The target is N-acetylmuramoyl-L-alanine amidase from Enterobacteriaceae, possibly a single domain of it: MNAHWSSKKSNFFRKNIKLLTKYLFFESQGIPDKVDIVSRLKTYGYSISGVETDDGYKALVRAFQLHFRQKNYDGIMDAETAAILYALLEKYFPGK

The starting binder is a nanobody, numbered sequentially along its chain: QVQLQESGGGLVQAGGSLRLSCAASGGTSSIDVMAWFRQAPGKAREFAAGINLDDDSTDYEDSVKGRFTISRDNAKNTMYLQMNSLKPEDTAVYYCAAATISDDPGGYYISLSDYWGKGTQVTVSS

All structures and effects on binding described here come from computational prediction, not from laboratory measurement.

Trial 1 applies D59->G and S113->T to the starting nanobody, which serves as the template. D59, in CDR2, rests on target I17 and forms a salt bridge with K18, while S113, in CDR3, grazes target Y23. On this prediction, the changes would make binding much weaker. No reliable pose emerges. Glycine gives up both charge and packing, a plausible cause.

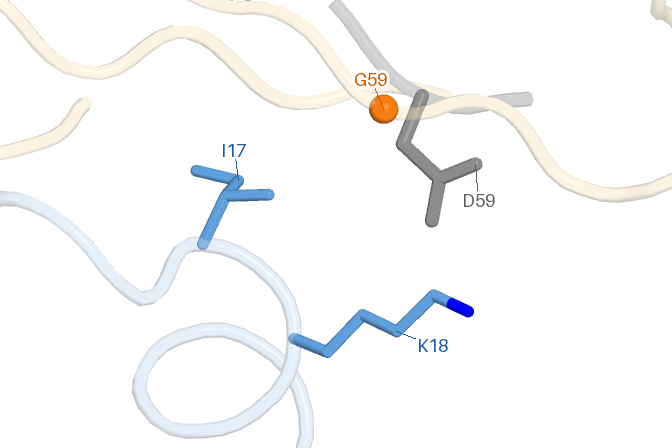
D59->G beside target I17 and K18, with the old side chain gray, the new one orange and target residues blue. Throughout, dashed lines are the polar contacts of just the one model drawn; the text counts only contacts that most of the models share.

Trial 2 combines G50->S in CDR2 with I101->L and L112->P in CDR3. G50 skims target I17, I101 lies against target F13, R14 and L20, and L112 contacts target Y23 and E80, with a backbone hydrogen bond to Y23. The variant is expected to fall far short of the template in binding. Its placement is uncertain, but proline lacks an amide hydrogen and may distort the loop.

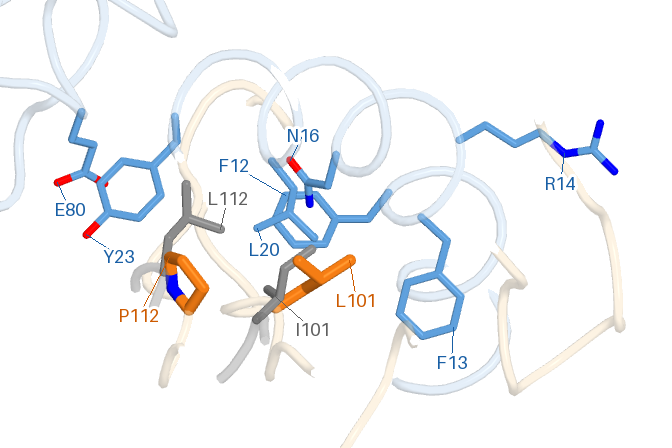
I101->L and L112->P with target F13, R14, L20, Y23 and E80.

Trial 3 makes Y109->H and L112->Q. In CDR3, Y109 leans on target Q70 and K71, and L112 on target Y23 and E80. Under these changes, predicted affinity drops sharply. The geometry is unresolved, though a smaller ring and a polar replacement for leucine could both reduce packing.

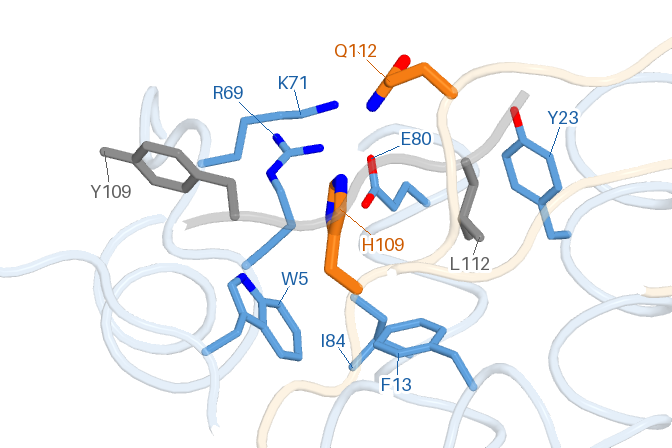
Y109->H and L112->Q, overlaid on the template's pose, with target Y23, K71 and E80.

Trial 4 pairs D59->T with L112->F, altering the partners of target I17 and K18 and of target Y23 and E80, respectively. The computed result is a large loss in affinity. No dependable complex is obtained. Threonine cannot keep the salt bridge, and phenylalanine may be too bulky.

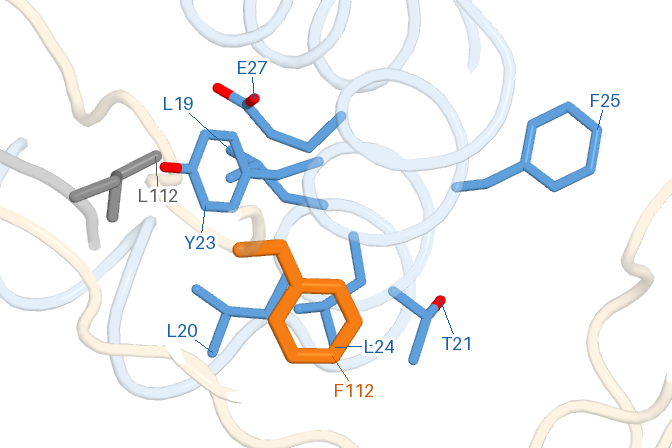
L112->F, overlaid on the template's pose, near target L20, Y23 and L24.

Trial 5 introduces A99->S, Y108->I and I110->S in CDR3. A99 meets target L24, Y108 brushes target W5, and I110 covers target S10 and F13. The variant shows poorer predicted binding. Its pose is unclear, but the serines probably make poor partners for hydrophobic L24 and F13.

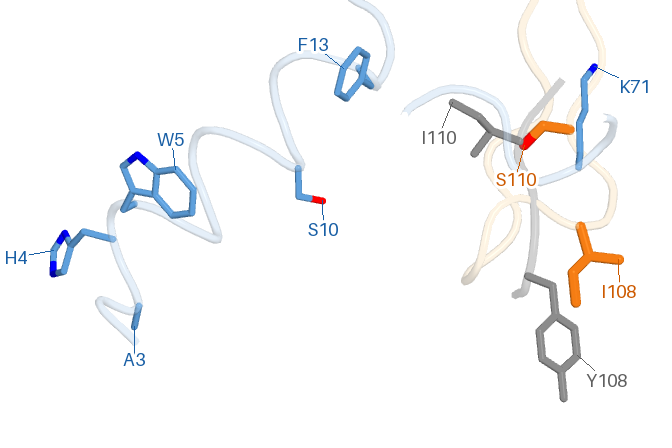
I110->S and Y108->I with target W5, S10 and F13.

Trial 6 tests L112->I and D114->K. L112 sits against target Y23 and E80, while D114 hydrogen-bonds to Y23 and lies against the like-charged target E27. On this prediction, binding would be weaker. No trustworthy pose explains why. Lysine should complement E27, so its length or the altered branching at 112 may outweigh that advantage.

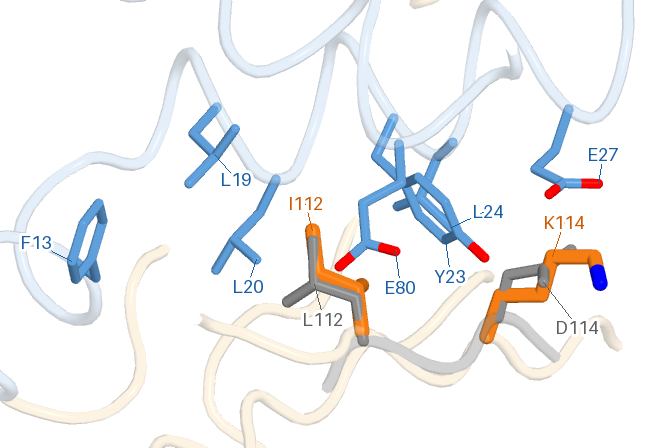
L112->I and D114->K with target Y23, E27 and E80.

Trial 7 makes G50->E and S113->N, at positions that only lightly touch target I17 and Y23, respectively. The variant is expected to bind far less well than the template. It cannot be placed reliably. One possibility is that the space at 50 is too tight for a charged side chain.

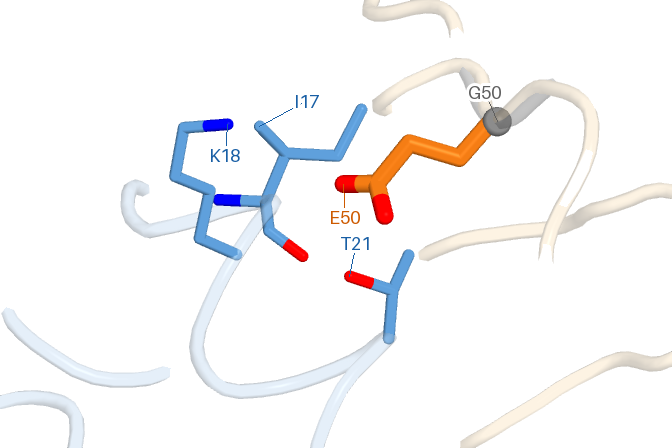
G50->E, overlaid on the template's pose, near target I17, K18 and T21.

Trial 8 combines D59->V and Y109->R. D59 pairs with target K18 beside I17, and Y109 contacts target Q70 and K71. Modelled affinity moves steeply downward. The binding mode is undefined, but removing an acid near K18 and adding a base near K71 both look electrostatically unfavorable.

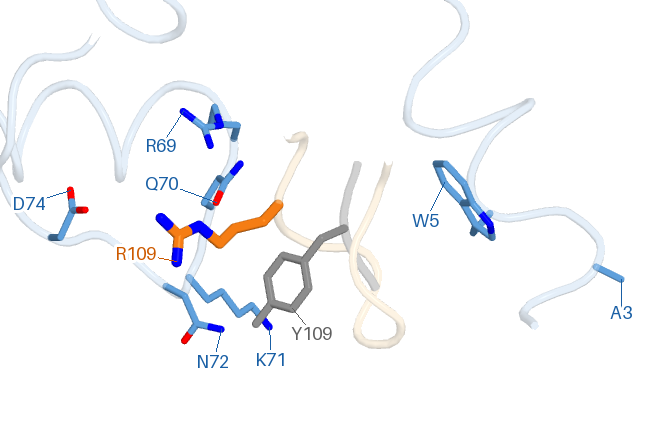
Y109->R with target R69, Q70 and K71.

Trial 9 applies D103->L and I110->A in CDR3. D103 forms a salt bridge with target R14, and I110 lies on target S10 and F13. The prediction is essentially no change in affinity, and the template is kept. The pose shifts: L103 takes over S10 and F13, A110 just reaches target K71, and binder A97 and A99 leave target L24. Leucine may compensate for the trimmed isoleucine, and the salt bridge appears dispensable.

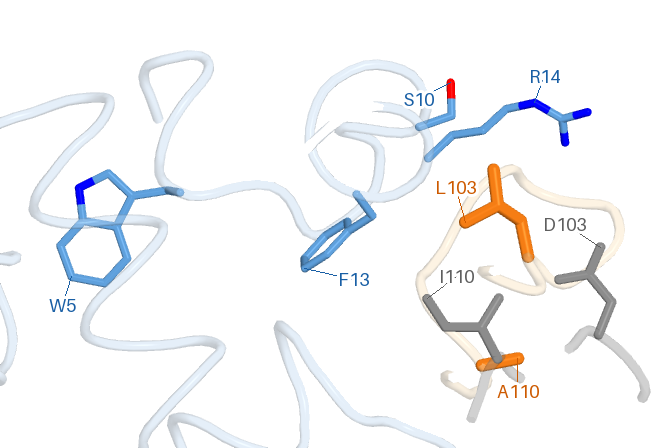
I110->A and D103->L with target S10, F13 and R14.

Trial 10 pairs D54->E with L112->S. D54, in CDR2, makes a salt bridge with target K15, and L112 adjoins target Y23 and E80. The variant shows poorer computed binding, with no credible pose. Since glutamate retains the charge, the loss of leucine's packing surface is the likelier cause.

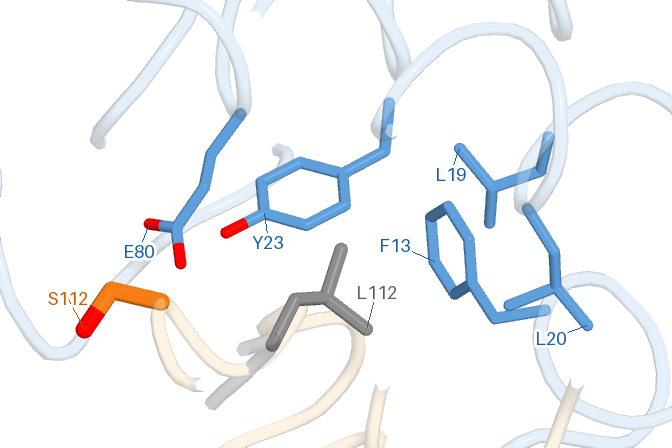
L112->S with target L20, Y23 and E80.

Trial 11 introduces A97->F, D103->E and S113->N in CDR3. A97 contacts target L24, D103 pairs with target R14, and S113 grazes target Y23. On this prediction, binding would be much weaker. The arrangement is uncertain, although a phenyl ring in alanine's place could crowd L24.

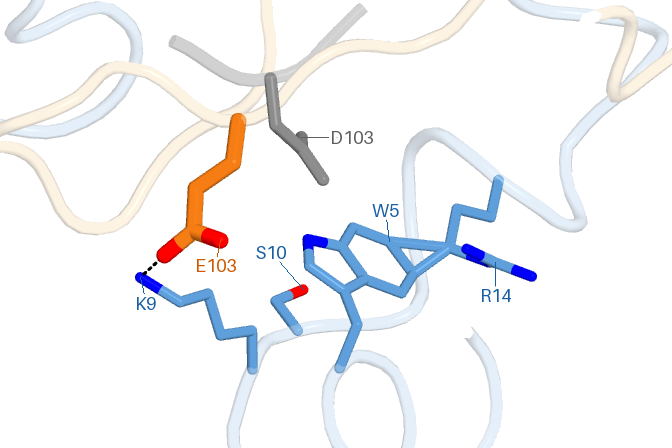
D103->E with target K9, S10 and R14.

Trial 12 tests I101->R and Y109->D. I101 nestles among target F13, R14 and L20, and Y109 rests on target Q70 and K71. The variant is expected to trail the template by a wide margin. No firm pose results. Arginine may be repelled by R14, while aspartate forfeits the ring's packing surface.

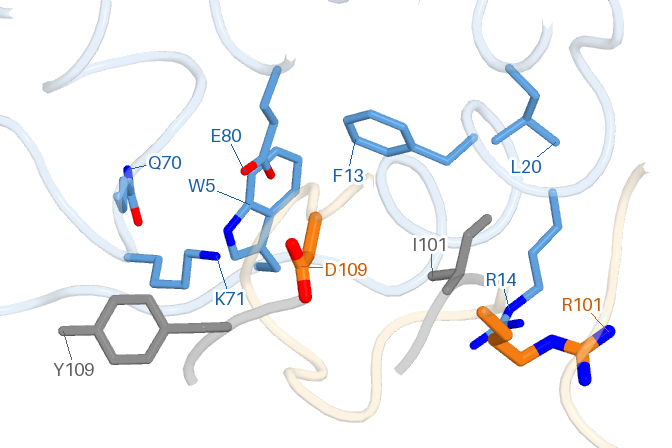
Y109->D and I101->R, overlaid on the template's pose, with target F13, R14, Q70 and K71.

Trial 13 makes D32->L and Y108->F. D32, in CDR1, forms a salt bridge with target R14, and Y108 brushes target W5. Predicted affinity moves upward, and this variant becomes the template. L32 packs against target F13, R14 and L20, displacing binder I101 from the latter two, while F108 only skims target S6. Binder L112 gains contact with target L20 and a backbone hydrogen bond to E80. Covering the hydrophobic patch may be worth more than the salt bridge, though neither change is tested alone.

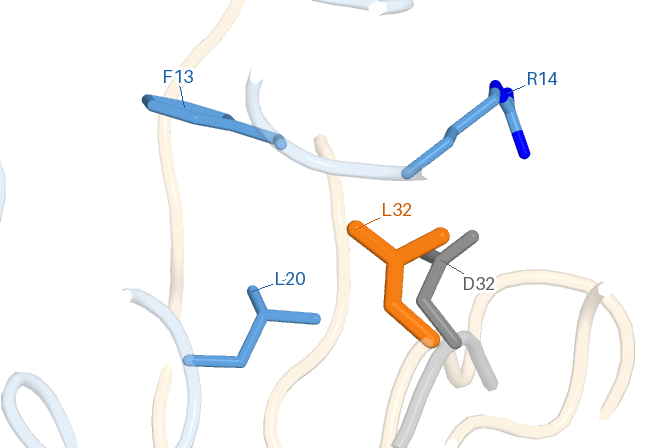
D32->L with target F13, R14 and L20.

Trial 14 combines N52->M and D114->S. N52, in CDR2, touches target I17 and hydrogen-bonds to the backbone of target R14, while D114 lies against target Y23 and E27. The computed result is a gain in affinity, and both changes are carried forward. M52 spreads across target R14, I17 and L20, and binder V33 now reaches I17. S114 keeps the backbone hydrogen bond to Y23 and adds a hydrogen bond to E27. Broader nonpolar packing and relief of charge repulsion may both contribute.

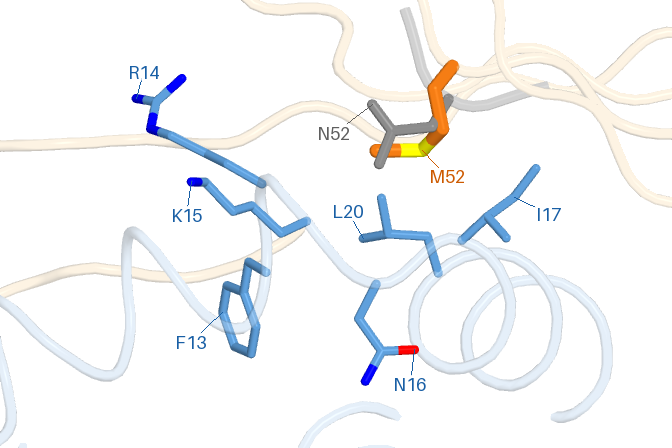
N52->M with target R14, I17 and L20.

Trial 15 applies A99->V, D103->T and P105->G in CDR3. In the current template, A99 touches target Y23 and L24, whereas D103 and P105 have no persistent target contact. The variant shows better predicted binding and becomes the template. V99 adds target L20 to its partners, T103 grazes target R14, and G105 stays clear of the target. Binder D54 regains its salt bridge with target K15, and binder D104 settles against target K71. Valine probably fills the hydrophobic surface better, and glycine may let the loop adjust.

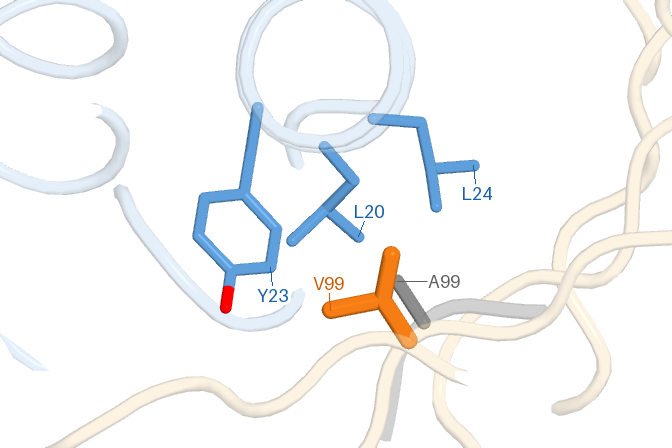
A99->V with target L20, Y23 and L24.

Trial 16 makes L32->D, D104->S and F108->Y. L32 lies on target R14 and L20, D104 has a salt bridge with target K71, and F108 now rests on target M1 and R69. On this prediction, binding would be much weaker. D32 recovers the salt bridge with R14, but S104 loses contact, and Y108 leaves R69 while keeping M1. Binder I110 also loses its backbone hydrogen bonds with R69 and K71. A looser grip on this target loop, together with the missing leucine, probably explains the decline.

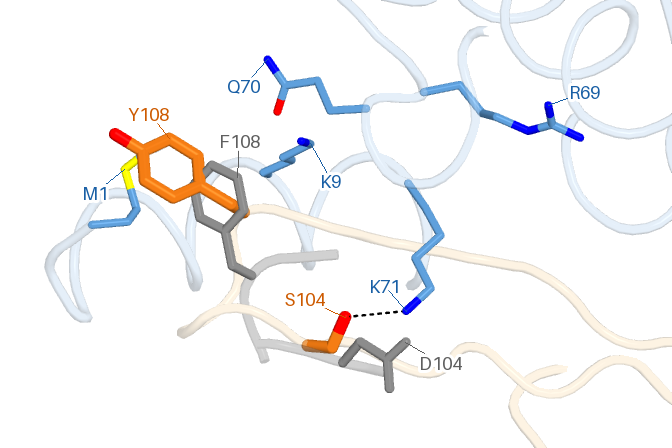
F108->Y and D104->S with target M1, R69 and K71.

Trial 17 introduces M52->D, V99->A and F108->Y. M52 covers target K15, I17 and L20, V99 covers target L20, Y23 and L24, and F108 contacts target M1 and R69. The variant is expected to fall well below the template in binding. Both D52 and A99 lose L20, and Y108 only brushes target S6 and Q70. Reduced coverage of L20 is a likely cause, with the disturbed R69 contact possibly adding to it.

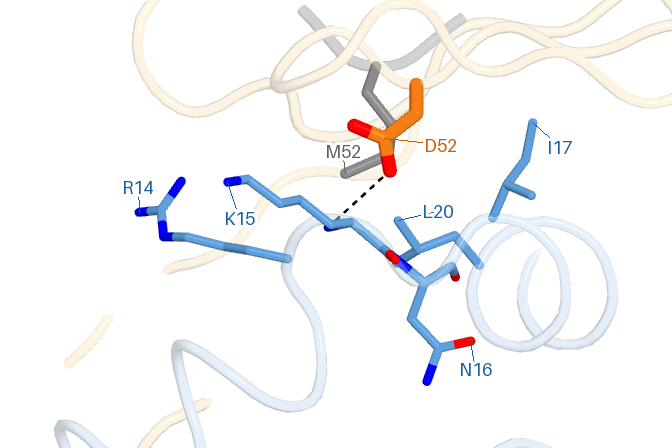
M52->D with target K15, I17 and L20.

Trial 18 tests L32->K, F108->E and S113->D. L32 contacts target R14 and L20, F108 contacts target M1 and R69, and S113 skims target Y23. Modelled affinity moves downward. K32 hardly reaches L20, E108 has no lasting contact, and D113 still only skims Y23. Charged side chains seem unable to replace the nonpolar packing, and lysine may also repel R14.

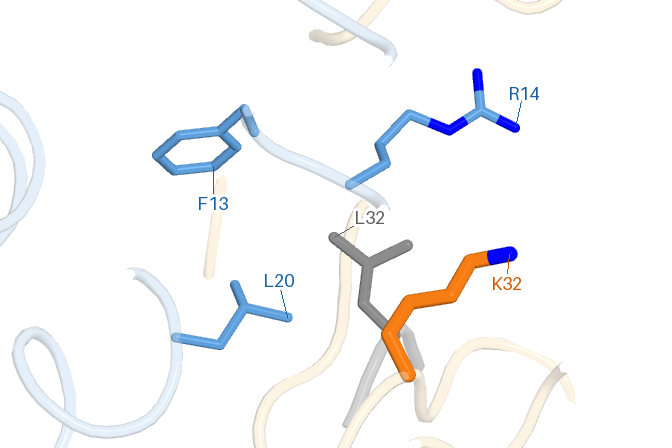
L32->K with target F13, R14 and L20.

The best design overall comes from trial 15 and carries D32->L, N52->M, A99->V, D103->T, P105->G, Y108->F and D114->S. It is predicted to bind far better than the starting nanobody, with a confidently modelled interface.

Its sequence is: QVQLQESGGGLVQAGGSLRLSCAASGGTSSILVMAWFRQAPGKAREFAAGIMLDDDSTDYEDSVKGRFTISRDNAKNTMYLQMNSLKPEDTAVYYCAAVTISTDGGGFYISLSSYWGKGTQVTVSS

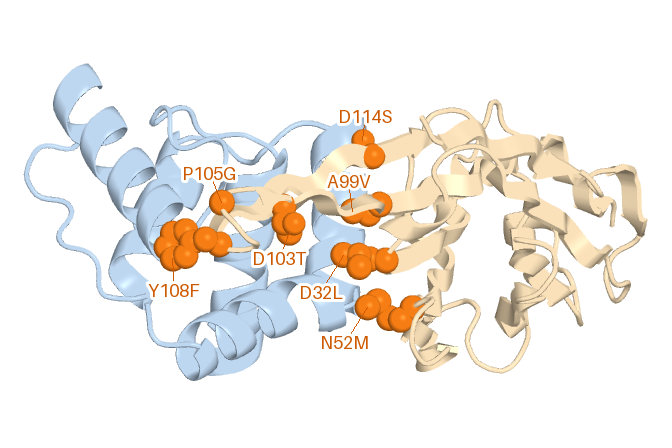
The final complex, with the target pale blue, the binder pale orange and side chains that differ from the start as orange spheres.

The predictions favor nonpolar coverage of the target's helical surface around I17, L20, Y23 and L24. Binder L32, V33, M52, V99 and L112 converge on target L20, while A97 and framework F37 and W116 meet target L24. Leucine looks worth keeping at binder position 112, since every variant replacing it is predicted to bind worse, although always alongside other changes.

At the target's R69–K71 loop, the predictions favor aromatic F108 and Y109 in the binder, backbone pairing through I110, and acidic D104 against K71. Binder D54 and D59 likewise suit target K15 and K18, whereas target R14 appears better served by packing than by a salt bridge. Small, neutral serine is favored at binder position 114, beside target E27. Changes to avoid, inferred from combinations only, include charged residues at binder positions 32, 52, 101, 108 and 109, added bulk at 50 and 97, and loss of the acid at 59 or 104.